Designing a minibinder against peroxisomal trans-2-enoyl-CoA reductase

The target was peroxisomal trans-2-enoyl-CoA reductase from Hyphomicrobiales, possibly one domain of it. The site comprised an exposed strand edge and the helices and loops around it.

Target sequence: MVGMTHALALEAGPRGVTVNAVAPGWVETGASTDEERRAAEATPCGRAGTPDEIAAAVGFLASPKASYINGAVLVVDGGNILQERKA

Starting binder, 92 residues: SPFDRPSLRFRPSAAARARGRFPGRLAGDGVLVLRLPWARLRSPARQREVARRAEETARRKLELYLLPEDLPAEFRRRLREVERRERALARA

A model of the two together, with the target as the first chain:
Amino acid sequence: MVGMTHALALEAGPRGVTVNAVAPGWVETGASTDEERRAAEATPCGRAGTPDEIAAAVGFLASPKASYINGAVLVVDGGNILQERKA
Amino acid sequence: SPFDRPSLRFRPSAAARARGRFPGRLAGDGVLVLRLPWARLRSPARQREVARRAEETARRKLELYLLPEDLPAEFRRRLREVERRERALARA
């Protein structure tokens, strides 16, 4: 996924187009199992994110203040991936 | 041209595609890929509208991927709604 975003961003950049990605971590739903809730509680933020929190990241990257951000992969996961790499 | 219009697409991981589902609850299930053609979005009002629509489309896509599987007709209906919003984003 990261390599695809980088390649698309390099292709699109000369045309005045930015290509970025948002990679969600655990996202809260009404259908979460006990195991999923425990996994989310084990994240550094102690909870799952909400759909609105992920969507807000997309909204920022779509705004003109983000027009010089190109090829970024923004991980929105409460820090979870960082603790998984410690193993 | 794919570079002429805004787009927001969910790209499922190879593992998620192999499962044949739309799971949005697990880390690593995929990414939301956002493409913005700034040269085609010159008006500040249009830029603000595209950002607003991109955010709403993202929220709706995440809600879709979190629907229970035991509601296939409801899933298909909501998928069509999300696709309509995605097309509306491309027209902004």
């Amino acid at each position: 996924m990261v390599g695809m975003t980088h390649a698309l961003a390099l292709e699109a950049g000369p045309r005045g187009v930015t290509v970025n990605a948002v990679a969600p971590g655990w996202v809260e739903t009404g259908a979460s199992t006990d195991e999923e809730r425990r996994a989310a509680e084990a994240t550094p933020c102690g909870r799952a994110g909400t759909p609105d929190e992920i969507a807000a990241a997309v909204g920022f990257l779509a705004s003109p203040k983000a027009s010089y951000i190109n090829g970024a992969v923004l991980v929105v996961d409460g820090g979870n991936i960082l603790q998984e790499r410690k193993a | 041209s794919p570079f002429d219009r805004p787009s927001l697409r969910f790209r499922p991981s190879a593992a998620a595609r192999a499962r044949g589902r739309f799971p949005g609850r697990l880390a690593g299930d995929g990414v939301l890929v956002l493409r913005l053609p700034w040269a085609r979005l010159r008006s500040p009002a249009r830029q603000r509208e595209v950002a607003r629509r991109a955010e709403e489309t993202a929220r709706r896509k995440l809600e879709l991927y979190l629907l229970p599987e035991d509601l296939p007709a409801e899933f298909r209906r909501r998928l069509r709604e999300v696709e309509r919003r995605e097309r509306a984003l491309a027209r902004a």

The binder's second strand paired with the target strand from T18 to V22, while its second helix lay along target P51 to P64. All structures and binding changes described here were computed, and none was checked by measurement.

The first variant was S1E/L36V/L62A. Binder S1 grazed target R15, strand residue L36 paired with target T18 and touched A62, and helix residue L62 rested on target P51 and I54. With these replacements in place, predicted binding was far weaker than for the starting design. No reliable pose emerged, though shortening two leucines may have left gaps.

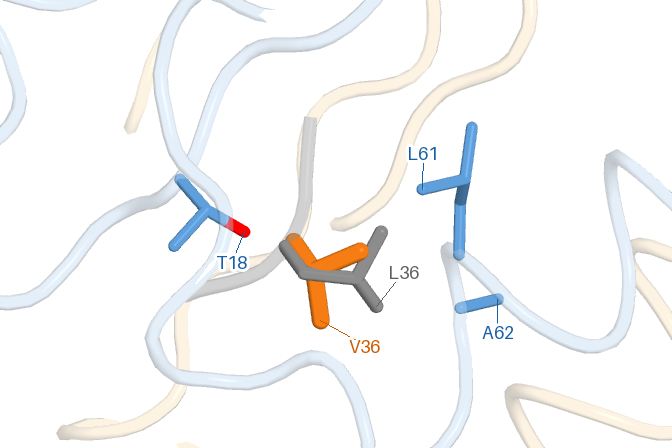
Binder L36V near target T18, L61 and A62, with the old side chain gray, the new one orange and target residues blue. Only one of the repeated predictions is pictured each time, with dashes for its possible hydrogen bonds; the discussion ignores those that don't recur across predictions.

L8I/L34K changed two strand leucines that touched target V58, with L34 also reaching target L61 and A62. Engineered into the starting design, the pair was predicted to loosen binding greatly. The binder could not be placed confidently, perhaps because burying lysine's charge in a nonpolar patch is costly.

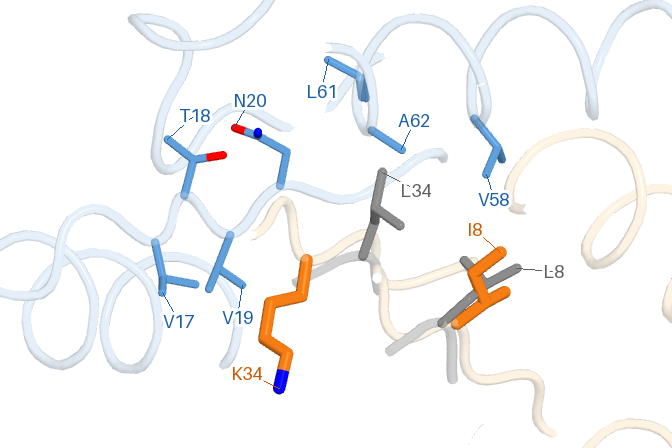
Binder L8I/L34K with target N20, V58, L61 and A62.

A27P/L36I altered a loop alanine against target G25 and the strand leucine against target A62. Predicted affinity rose, and this variant became the current lead. P27 added contact with target W26, and I36 kept leucine's contacts, although binder R25 lost its packing against target E36. Proline may have stiffened the loop, and beta-branched isoleucine suits strands, so either could have helped.

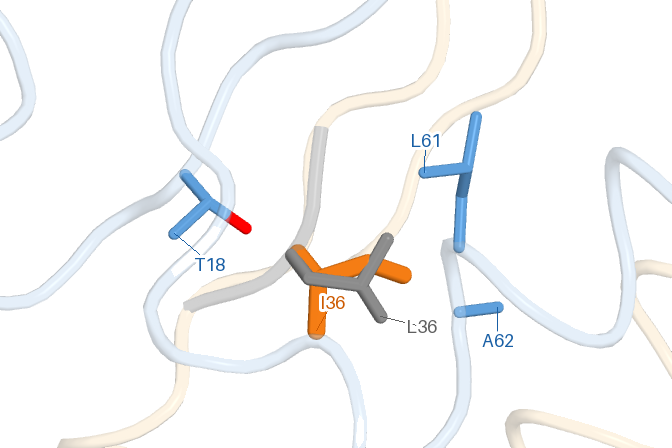
Binder L36I beside target T18, L61 and A62.

L32A trimmed a strand residue whose backbone bonded to target V22. With it in place, modelled binding was weaker than for the current lead. That bond survived, but the binder's loop lost contacts with target G25, W26 and E36, and binder E63 approached the like-charged target D52. A bulky side chain here probably helped seat the neighbouring loop.

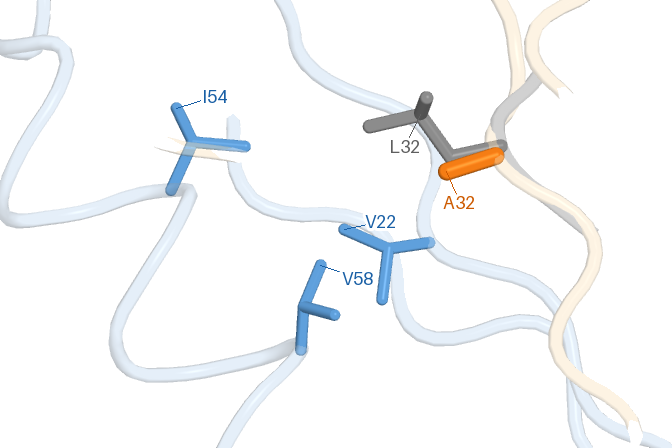
Binder L32A near target V22, I54 and V58.

I36L/E86R restored leucine opposite target T18 and A62 and reversed a third-helix charge that had no steady target contact. Built into the current lead, it loosened predicted binding sharply. Contacts at both positions were unchanged and did not explain the drop.

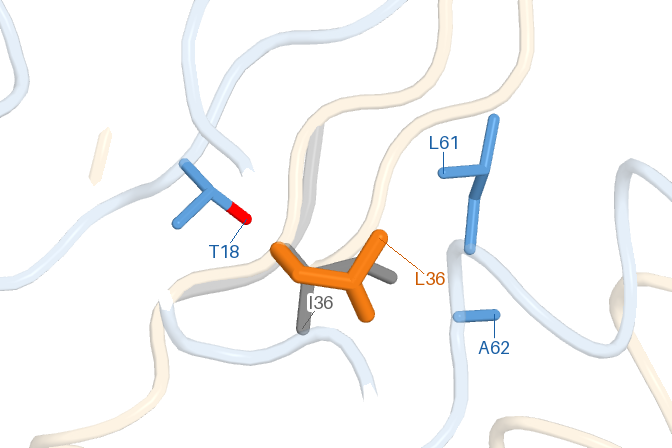
Binder I36L facing target T18, L61 and A62.

L32F/R35V replaced the leucine paired with target V22 and a strand arginine lying on target V17 and V19. Computed affinity went up, and both replacements were kept. F32 reached target P24, V35 retained target V19, and binder F3 gained target L8. The ring plausibly filled space, consistent with alanine's poorer showing, while valine may have steadied the strand.

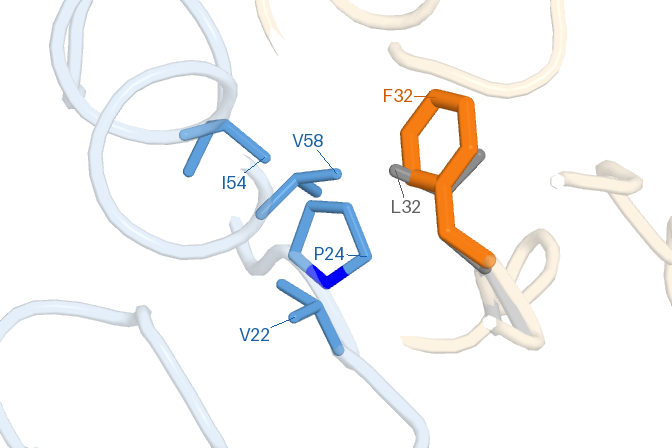
Binder L32F among target V22, P24, I54 and V58.

Next came L26R/W38R/L79R. Loop residue L26 touched target W26, W38 spread over target T18, A62, S63, P64 and S67, and third-helix L79 had no lasting target contact. With all three in place, predicted binding was stronger, and the variant became the current lead. R26 kept its packing and formed a salt bridge with target E36. R38 exchanged some packing for hydrogen bonds to the target backbone at L61 and S63. Binder F32, A39 and R48 also gained packing on target I54, G16 and P64, respectively. The new polar bonds probably helped, but no replacement was tested alone.

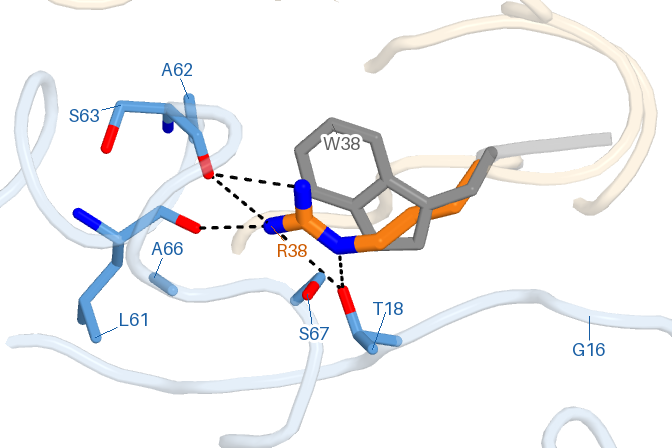
Binder W38R with target T18, L61, S63 and S67.

L34Q/R38L changed that backbone-binding arginine and the leucine on target V58, L61 and A62. Introduced into the current lead, it was predicted to weaken binding greatly. No dependable pose resulted. Glutamine likely suited the nonpolar patch poorly, like lysine before it, and leucine's side chain cannot supply arginine's hydrogen bonds.

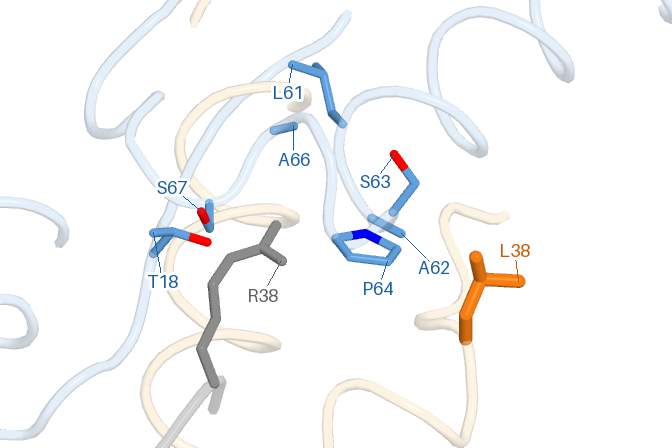
Binder R38L, laid onto the earlier pose, near target T18, L61 and S63.

A58M/E63Y enlarged two second-helix residues, A58 against target A55 and V58, and E63 against target P51. Predicted affinity fell steeply. The binder's placement was uncertain, so crowding between the helices was only a possible explanation.

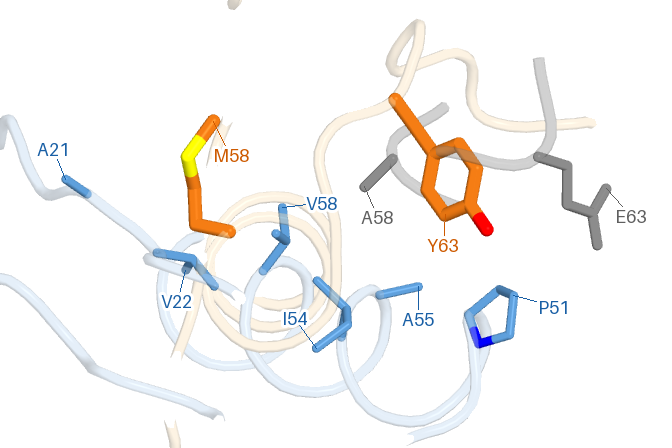
Binder A58M/E63Y, overlaid on the earlier pose, with target P51, A55 and V58.

In F32D/A39R/E55D, the original F32 touched target P24 and I54, loop residue A39 met target G16, and helix residue E55 lay on target A55 and A56. With these replacements, expected binding was far weaker than for the current lead. There was no trustworthy pose. Swapping a packed ring for a charge was a likely cause, though the other changes may have contributed.

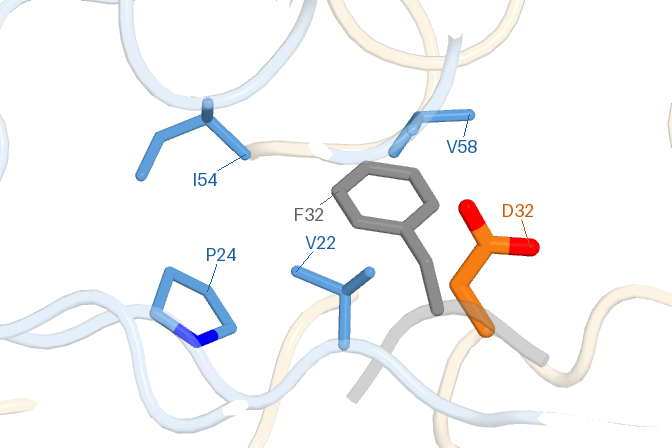
Binder F32D near target V22, P24 and I54.

P27A/I36L reverted the proline on target G25 and W26 and the isoleucine on target T18 and A62. Engineered into the current lead, it greatly loosened modelled binding. A27 made no steady contact, and L36 now paired with target V22 instead of T18. The strand had apparently slipped, suggesting that proline and isoleucine together helped hold its register.

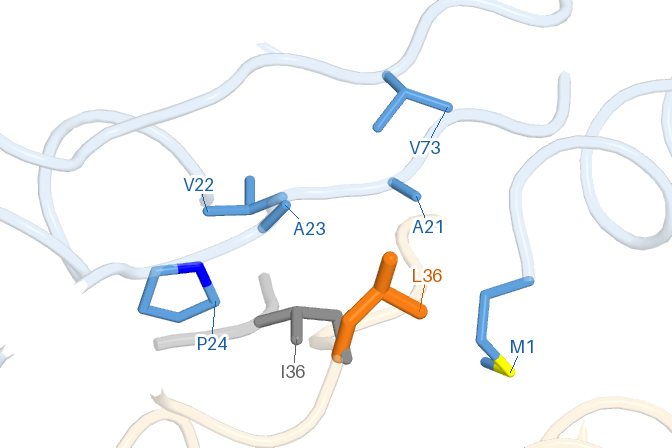
Binder I36L, with the old binder laid onto the new pose, near target M1, A21, V22 and A23.

G30R/L66Y changed a strand glycine that skimmed target A23 and P24 and a helix leucine against target V27 and T29. Computed affinity dropped sharply. No clear pose was found, and either larger side chain may have lacked room.

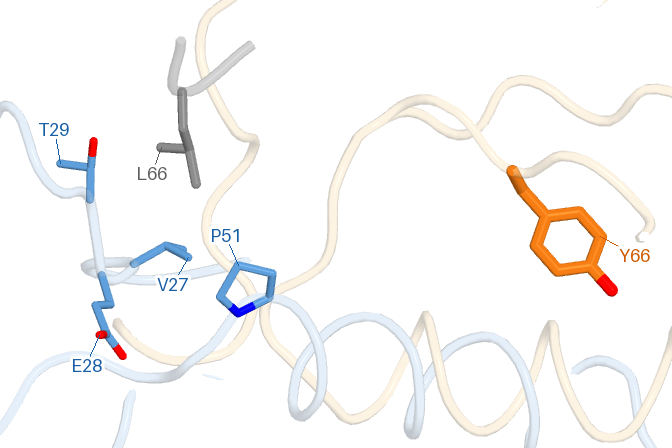
Binder L66Y, superimposed on the earlier pose, beside target V27, E28 and T29.

R26K/P37A replaced the arginine contacting target W26 and E36 and a strand-end proline that brushed target G16 and V17. With both in place, predicted binding was much weaker than for the current lead. New contacts could not be assigned. Since lysine kept the charge, arginine's shape or proline's rigidity may have mattered.

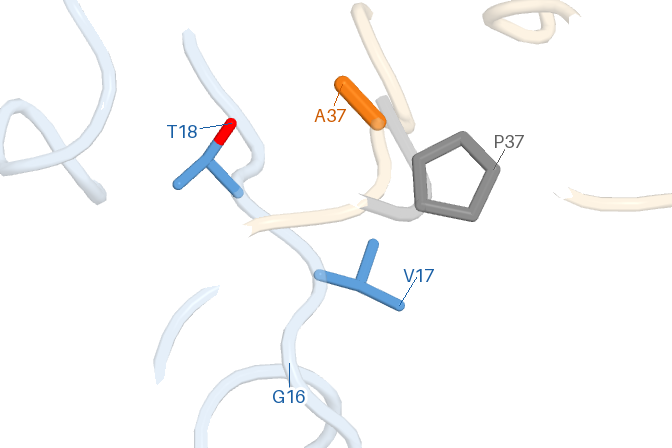
Binder P37A, laid onto the earlier pose, with target G16, V17 and T18.

V35I added one carbon to the strand residue resting on target V19. Built into the current lead, it tightened predicted binding and was carried forward. I35 touched the same partner, so it may simply have covered that valine more fully while keeping a beta-branched shape.

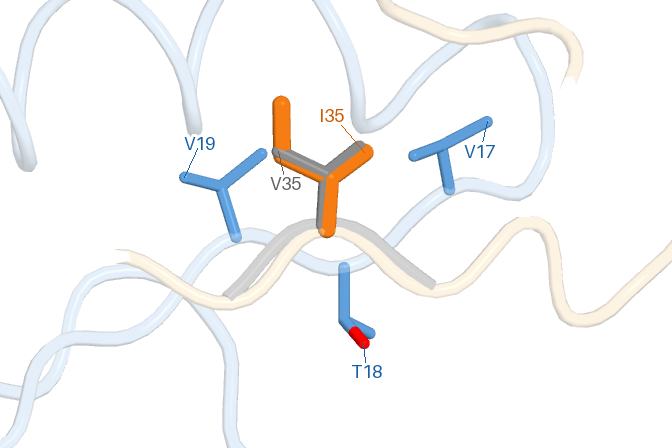
Binder V35I alongside target V17, T18 and V19.

R25P/R38W removed two loop arginines. R25 touched target T29, bonded to the V27 backbone and formed a salt bridge with E36, while R38 bonded to the target backbone from L61 to S63. Predicted affinity went far down. P25 contacted only target V27, and W38 regained its original packing without those bonds to L61 through S63. Binder A39 and R48 lost packing too. The added nonpolar contact apparently could not repay the lost polar interactions.

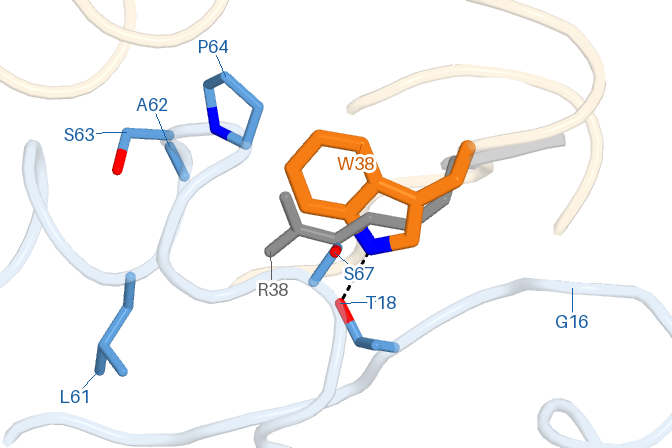
Binder R38W among target T18, L61, A62, S63 and P64.

Q47L/E55R changed second-helix residues lying on target P64 and on target A55 and A56, respectively. With this pair in place, computed binding was far weaker than for the current lead. No convincing pose emerged to explain it, though arginine may have been too long to fit against the alanines.

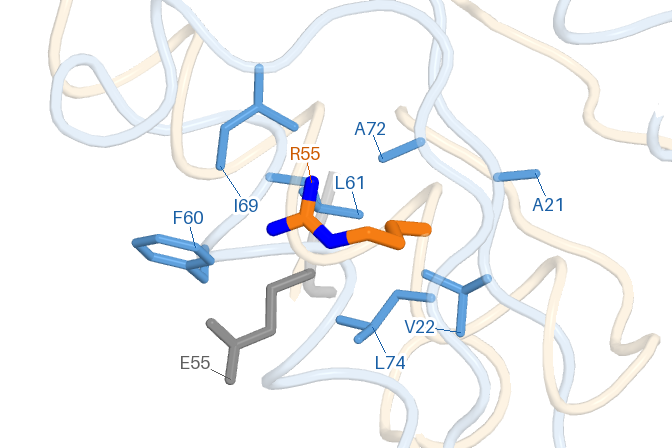
Binder E55R, overlaid on the earlier pose, with target F60, L61, I69 and L74.

P27V/A58M replaced the proline on target G25 and W26 and the alanine on target A55 and V58. Engineered into the current lead, it left predicted binding about the same and was not kept. V27 touched target A23 and D77 and bonded to the P24 backbone, while M58 added target I54. Binder R25 lost target V27 and T29, so gains and losses may have cancelled. Methionine could evidently fit here, which cautions against blaming it alone for the A58M/E63Y result.

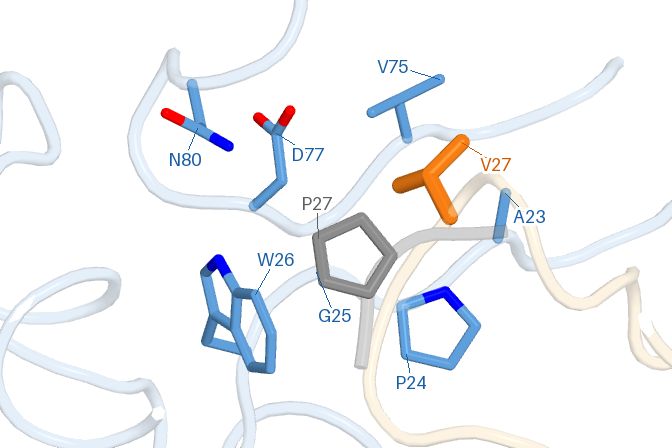
Binder P27V near target A23, P24, G25, W26 and D77.

The best design carried L26R/A27P/L32F/R35I/L36I/W38R/L79R and was predicted to bind far better than the start.

Final sequence: SPFDRPSLRFRPSAAARARGRFPGRRPGDGVFVLIIPRARLRSPARQREVARRAEETARRKLELYLLPEDLPAEFRRRRREVERRERALARA

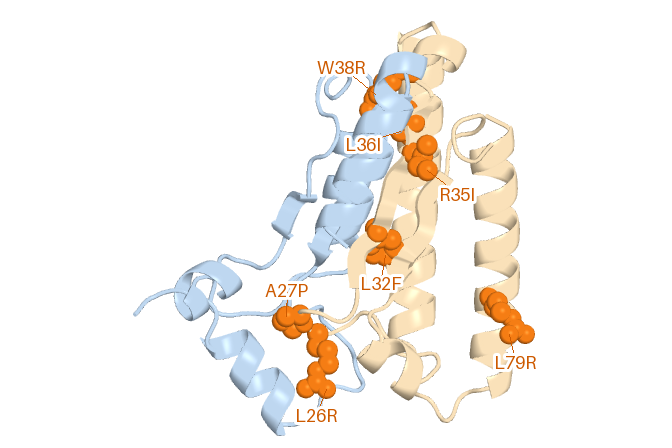
The whole final complex, with the target pale blue, the binder pale orange and side chains that differ from the start as orange spheres.

Overall, the predictions favored a binder strand paired with target T18, N20 and V22 and lined with nonpolar side chains: phenylalanine at binder position 32, leucine at 34, and isoleucine at 35 and 36. Only positions 32 and 35 were tested singly, so the other preferences rest on combined changes.

On either side of that strand, they favored arginines at binder positions 25 and 26 to meet target E36, proline at 27 against target G25 and W26, and arginine at 38 to bond with the target backbone from L61 to S63. Binder Q47, E55, A58, L62 and L66 remained as the helix's contact face, and most variants altering it fared much worse. The predictions argued against a small or charged residue at binder position 32, a polar one at 34, a return to leucine at 36, and trading away the loop arginines' polar bonds for nonpolar packing.